# A nanobody against a Tissierella helix-turn-helix protein

The target is an HTH cro/C1-type domain-containing protein from Tissierella, and the sequence shown may be just one domain of it.

Target sequence: MIITRELLINKRIENKLTQKNLAEIIGISQQMISLIETEKRKPTIEIAKRLEILFKTPMEELFPDIFSNIN

The site is mostly helical, with a hydrophobic patch bordered by charged and polar residues. The binder is a nanobody of 123 residues, numbered sequentially rather than by an antibody scheme.

Starting binder: QVQLQESGGGLVQAGGSLRLTCALSERTDSFGVLGWFRQPPGKEREFVASLWTSDGSTHYTDSVKGRFTISRDNAENTLYLQMNSLKTEDTAVYYCAAFPSDRSDRSPTPIYWGQGTQVTVSS

Backbone model:
């Protein structure tokens, strides 16, 4: 099984954040975080930007499945 | 090395107000996100509020909306939490937190935490 958003999950865990904590910090539901981390939902641009800011990591690296085939 | 120091906690009667202060060793604009968390007695640490320095947006846990206000003073390297209409359920150790915004750090970047300040709300 290939998990292309593994870096996103690892950044959350490295910062000692639960999915609930991350959702609260960003201002979305915990369910939305779970769906995004498991590739069942695309983040909005606003959510992707907030995750980039929060984790100091380009959104292209957090979401390689979204950005790998556009260019 | 980022250092955070909370102050302003204490004993207050229900309905009262307190303002917590977090002194940072760097300007608040050095961080992408600033926040307050709290740990009630015998419970896990929980989110209280966040402030996003990029656009100034704020988020609050439901139990404090309308009563608590997160703010900052970049010139004084300071984060604030104004707490009004305090309730006994607000009793907790309050922690400030900072998320670095600088992308030059290639190691895992931890959340920086203060040591905590006790807030006790009596009836």
């Amino acid at each position: 099984m290939i998990i292309t958003r593994e870096l996103l999950i690892n950044k959350r865990i490295e910062n000692k954040l639960t999915q609930k904590n991350l959702a609260e910090i960003i201002g979305i539901s915990q369910q939305m975080i779970s769906l995004i981390e498991t590739e069942k939902r695309k983040p909005t641009i606003e959510i992707a930007k907030r995750l980039e800011i929060l984790f100091k990591t380009p959104m292209e690296e957090l979401f390689p499945d979204i950005f790998s085939n556009i260019n | 090395q980022v250092q955070l120091q909370e102050s302003g906690g204490g004993l207050v009667q229900a309905g009262g107000s307190l303002r917590l202060t977090c002194a940072l060793s760097e300007r608040t604009d050095s961080f992408g996100v600033l926040g307050w968390f709290r740990q009630p007695p015998g419970k896990e640490r929980e989110f209280v509020a966040s402030l996003w320095t990029s656009d100034g947006s704020t988020h609050y846990t439901d139990s404090v909306k309308g009563r608590f206000t997160i703010s900052r003073d970049n010139a004084e390297n300071t984060l604030y939490l104004q707490m009004n209409s305090l309730k006994t359920e607000d009793t907790a150790v309050y922690y400030c937190a900072a998320f670095p915004s600088d992308r030059s750090d290639r190691s895992p970047t931890p959340i920086y935490w203060g040591q905590g300040t006790q807030v006790t709300v009596s009836s």

At the start, the binder's framework, CDR1 and CDR2 cover target I25, I26, I53 and L54, while CDR3 reaches target N15, E52 and K56. All structures and binding outcomes here are computed predictions, not measurements. Each design modifies the running best and is compared with it.

## The end of CDR3

The first design combines P108G, P110N and I111V, and predicted binding is much stronger. Where P110 only grazed target N15, N110 hydrogen-bonds to N15, K56 and the backbone of L54. G108 and V111 make lighter contacts than their predecessors, and binder D105 gains a backbone hydrogen bond to target K56. Removing prolines may let the loop settle, but no mutation can be credited alone. All three carry forward.

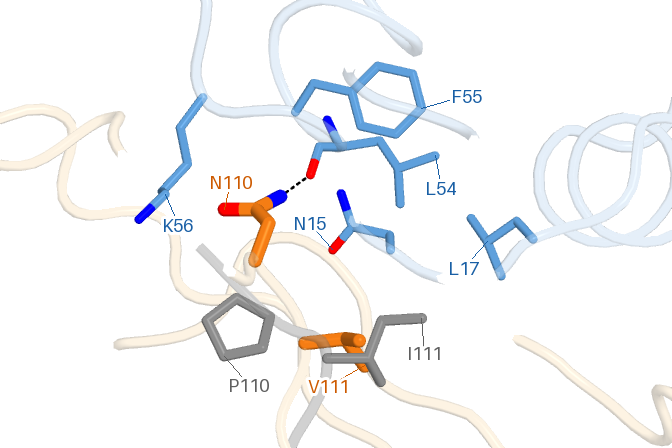
P110N and I111V near target N15, L54 and K56, with old side chains gray, new ones orange and target residues blue. Dashes in these pictures mark polar contacts in a single prediction; only those that persist from model to model count as bonds in the text.

## CDR2 at the hydrophobic patch

W52F strengthens predicted binding and joins the running best. Phenylalanine keeps tryptophan's packing on target I25, I26, R50 and I53 but cannot hydrogen-bond to the I25 backbone. Binder D55 and S57 also lose their polar links to target R50. The smaller ring may fit more comfortably, though the contacts alone do not explain the gain.

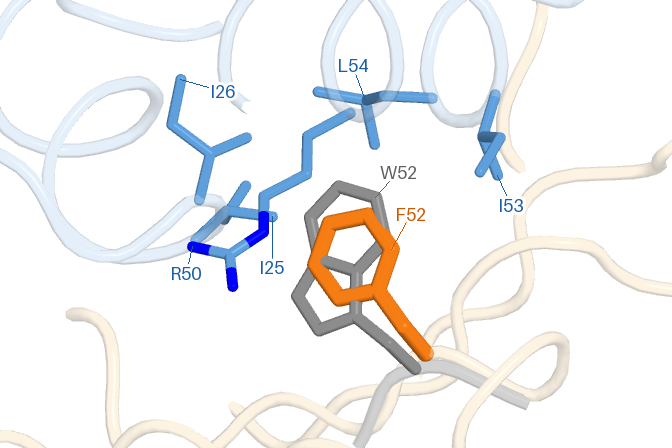
W52F among target I25, I26, R50 and I53.

With S50T, predicted binding is much weaker. Both residues pack on target I25 and hydrogen-bond to its backbone, so the contacts offer no explanation. Perhaps there is no room for threonine's extra methyl group. S50 stays.

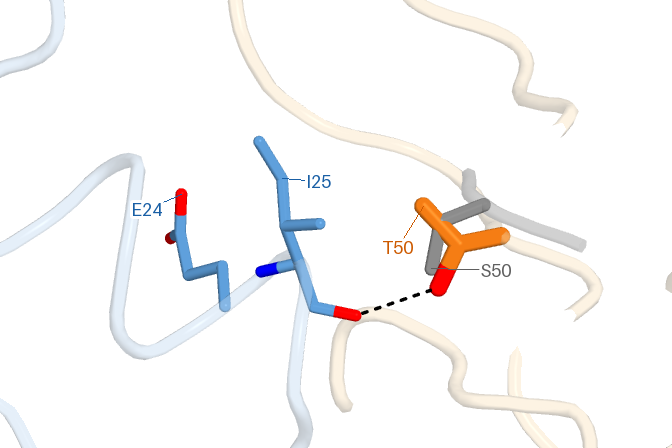
S50T beside target E24 and I25.

## CDR3 beside target E14 and N15

N110D weakens predicted binding. Asparagine packs on target K56 and bonds to N15 through its backbone. Aspartate still bonds to N15, but leaves K56 and sits near the negative E14, while binder R106 loses its salt bridge to target E61. Charge repulsion is a plausible cause, and N110 is retained.

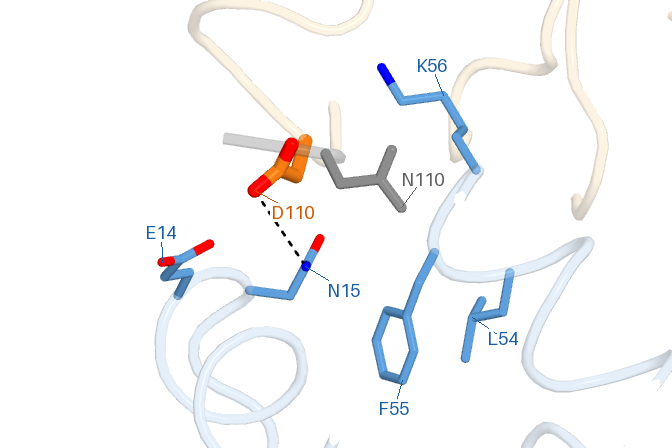
N110D with target E14, N15 and K56.

## CDR1 against target L54

V33A makes predicted binding much weaker. Valine packs on target L54, whereas alanine hardly reaches I53 or L54, probably leaving a gap in the hydrophobic interface.

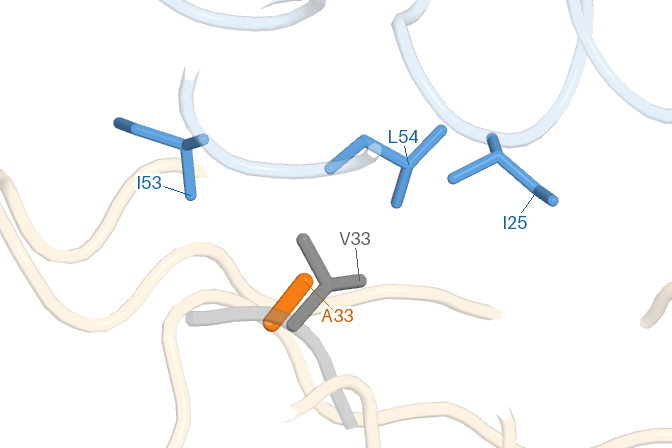
V33A facing target I25, I53 and L54.

Predicted binding is also much weaker with V33W. Tryptophan packs on both target I25 and L54, but binder S50 loses its packing on I25, and binder F52 and H59 lose theirs on I26. The large ring seems to displace its neighbours. Together, these designs suggest that position 33 needs a medium-sized side chain, and valine remains.

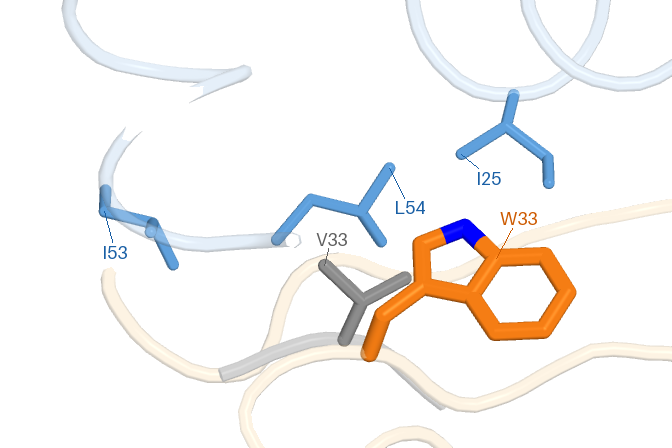
V33W facing target I25, I53 and L54.

## CDR3 against target K56

P100D gives stronger predicted binding. In the running best, proline only brushes target K56; aspartate packs against it and forms a salt bridge. Binder F99 also gains packing on target I25, and binder R106 on K56 and P58. Pairing opposite charges probably helps, and D100 carries forward.

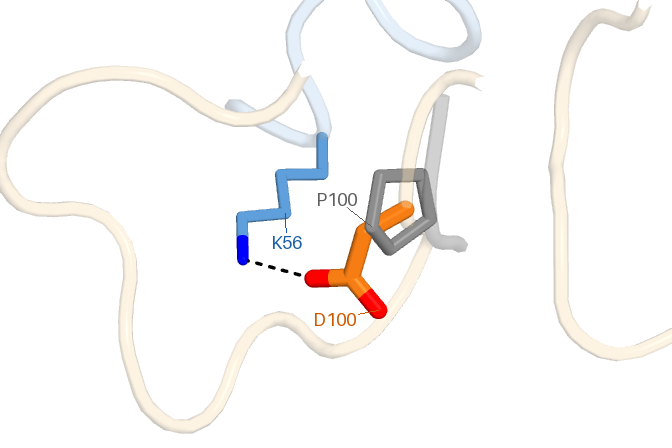
P100D beside target K56.

## CDR2 beside target R50

H59K leads to weaker predicted binding. Both side chains pack on target I26 and G27, but histidine hydrogen-bonds to R50, while lysine brings a positive charge close to that arginine. Trading a bond for repulsion likely accounts for the result. H59 is kept.

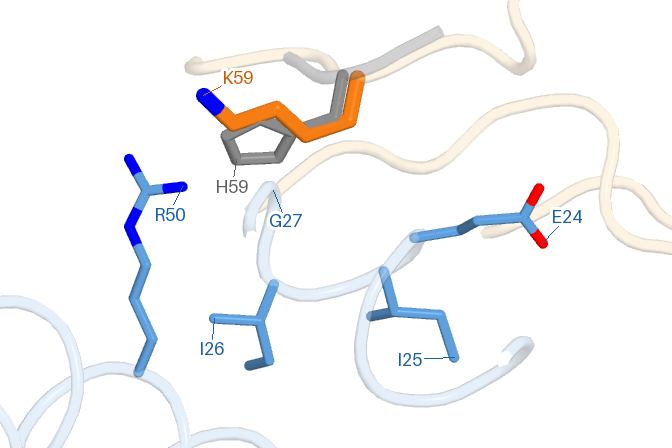
H59K near target I26, G27 and R50.

## Along the CDR3 loop

Predicted binding is weaker with D102F. The backbone of D102 hydrogen-bonds to target K56, which phenylalanine scarcely touches. Binder R103 loses its hold on target E52 and K56, and new contacts elsewhere do not compensate. Aspartate, which stays, may help shape the loop.

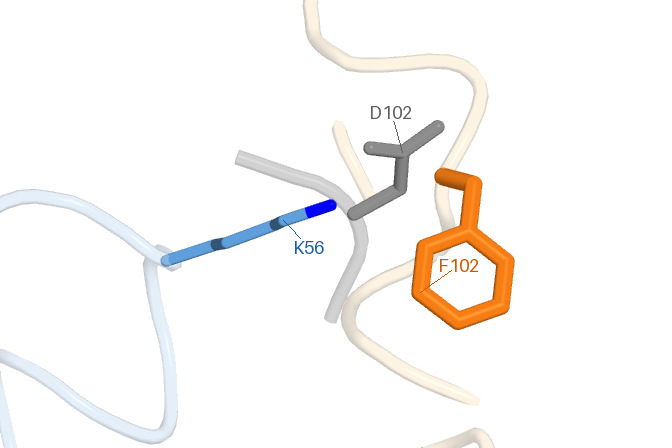
D102F beside target K56.

T109L leaves predicted binding much weaker. Threonine hydrogen-bonds to the backbone of target E14 and packs on N15. Leucine keeps the packing and bonds to N15 through its backbone, but loses the E14 bond. Binder F99 also comes away from target L17, and binder R103 from E52. The larger, nonpolar side chain may shift the loop, and T109 is retained.

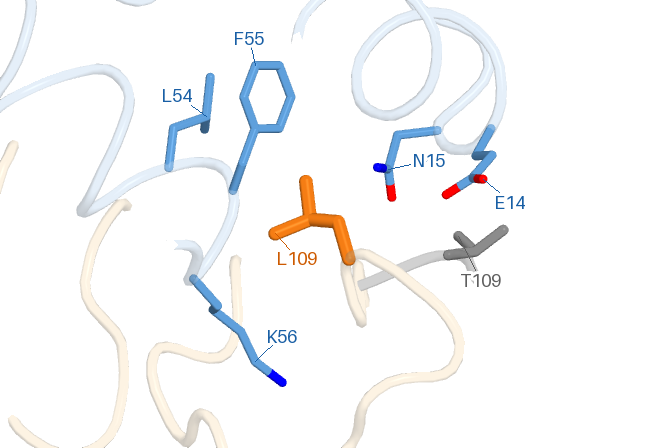
T109L near target E14, N15 and K56.

The next design combines R106W, G108S and N110I, and predicted binding is much weaker. R106 bonds to target K11, packs on K56 and P58 and forms a salt bridge with E61; tryptophan makes no lasting contact. S108, like glycine, only skims the target. I110 gives up asparagine's hydrogen bonds to target N15 and L54. The lost polar contacts are a likely cause, but the effects cannot be separated, and none of these mutations is kept.

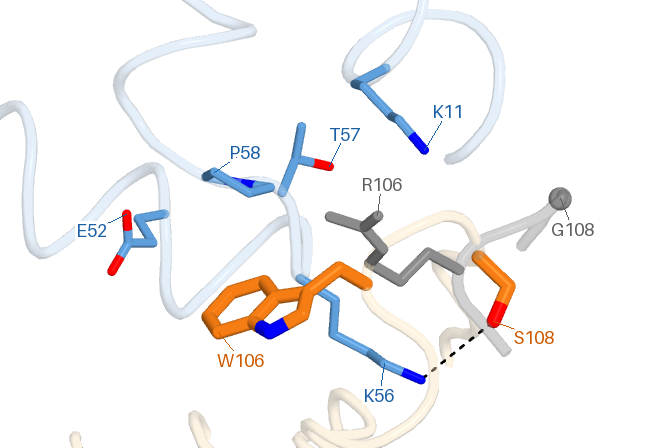
R106W and G108S near target K11, K56 and P58, with the old binder laid onto the new pose.

With F99V, predicted binding is much weaker. Phenylalanine, at the start of CDR3, spans target L17, I25 and L54. The valine design yields no reliable bound structure, so its contacts cannot be read. Valine is presumably too short to cover this patch, and F99 stays.

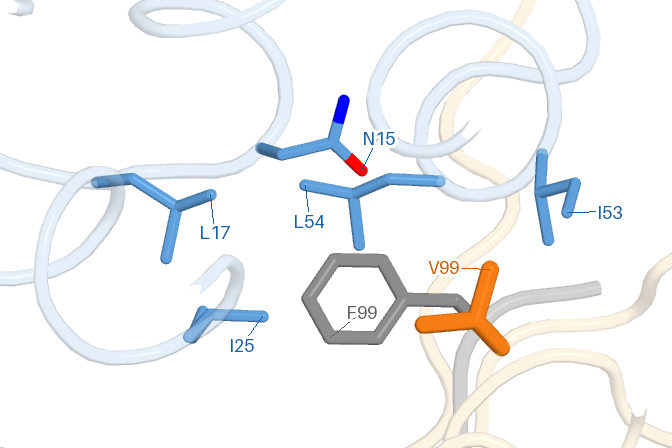
F99V with target L17, I25 and L54.

D105I leaves predicted binding about the same. Position 105 hydrogen-bonds to target K56 through its backbone, and isoleucine preserves that bond, which may explain the tolerance. Binder R106 loses its packing on target K56 and P58 at no evident cost. The running best keeps D105.

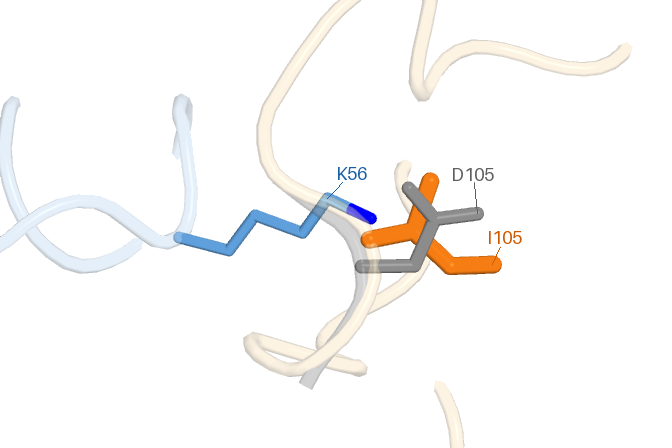
D105I beside target K56.

For R103K, predicted binding is essentially unchanged. Lysine still packs on target K56 but gives up arginine's packing and salt bridge with E52. That bridge therefore seems dispensable, and its loss in other designs is unlikely to explain their outcomes by itself. R103 remains.

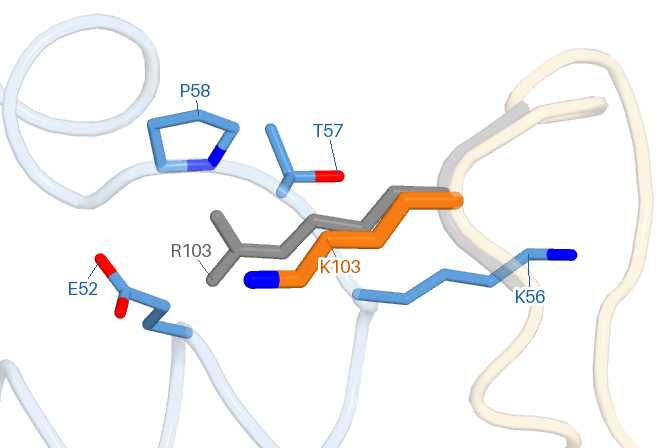
R103K near target E52, K56 and P58.

D102S results in weaker predicted binding. Like phenylalanine, serine loses the backbone hydrogen bond to target K56, and here binder D100 also loses its salt bridge to that lysine. Since small and large replacements both cost something, bulk alone is an unlikely cause. Aspartate probably helps arrange the loop around K56, and it is kept.

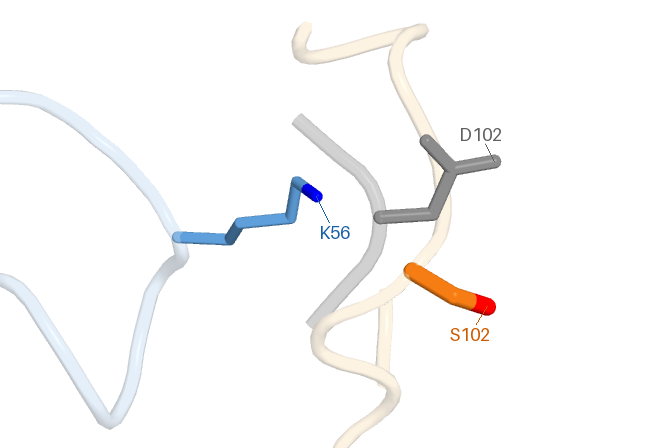
D102S beside target K56.

## CDR2 and CDR3 together

Combining H59N, N110L and V111Y makes predicted binding much weaker. N59 bonds to the backbone of target I25 but loses histidine's contacts with I26 and R50. L110 packs on target N15 without asparagine's hydrogen bonds, and Y111 barely reaches N15, which valine packs against and bonds to through its backbone. Binder D102 also loses its bond to target K56. These losses may add up, though no single mutation can be blamed, and none carries forward.

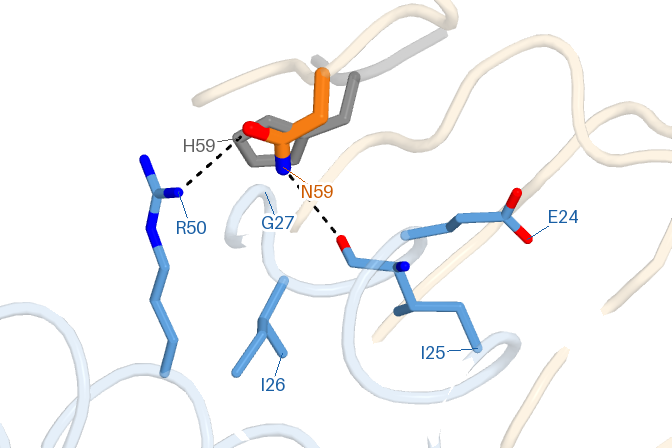
H59N near target I25, I26, G27 and R50.

## What the target wants

The best design overall carries W52F, P100D, P108G, P110N and I111V. Its predicted binding is much stronger than that of the starting nanobody, and its interface is modelled with confidence.

Final binder: QVQLQESGGGLVQAGGSLRLTCALSERTDSFGVLGWFRQPPGKEREFVASLFTSDGSTHYTDSVKGRFTISRDNAENTLYLQMNSLKTEDTAVYYCAAFDSDRSDRSGTNVYWGQGTQVTVSS

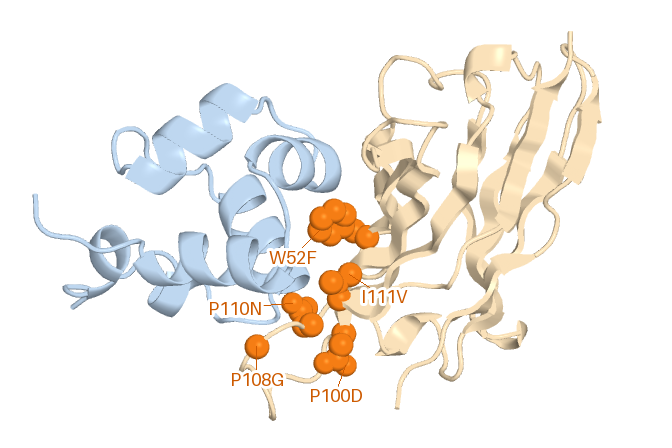
The final complex, with the target pale blue, the binder pale orange and side chains that differ from the start as orange spheres.

On the hydrophobic patch, the predictions favor closely fitted binder side chains: valine at 33 against target L54, a small serine at 50 against I25, phenylalanine at 52 against I26 and I53, and a large aromatic at 99 across L17, I25 and L54. Framework F37 and F47 also cover target I25 but are never varied.

Around the patch, they favor polar binder residues: histidine at 59 beside target R50, aspartates at 100 and 102 around K56, threonine at 109 by E14, and a neutral asparagine at 110 linking N15, L54 and K56. G108, V111 and R106 are supported only by designs with several mutations. Binder positions 103 and 105 each tolerate the substitution tried.

The predictions argue against shrinking binder residues 33 or 99, adding bulk at 33, 50 or 109, replacing D102, and placing a positive charge beside target R50 or a negative one beside target E14.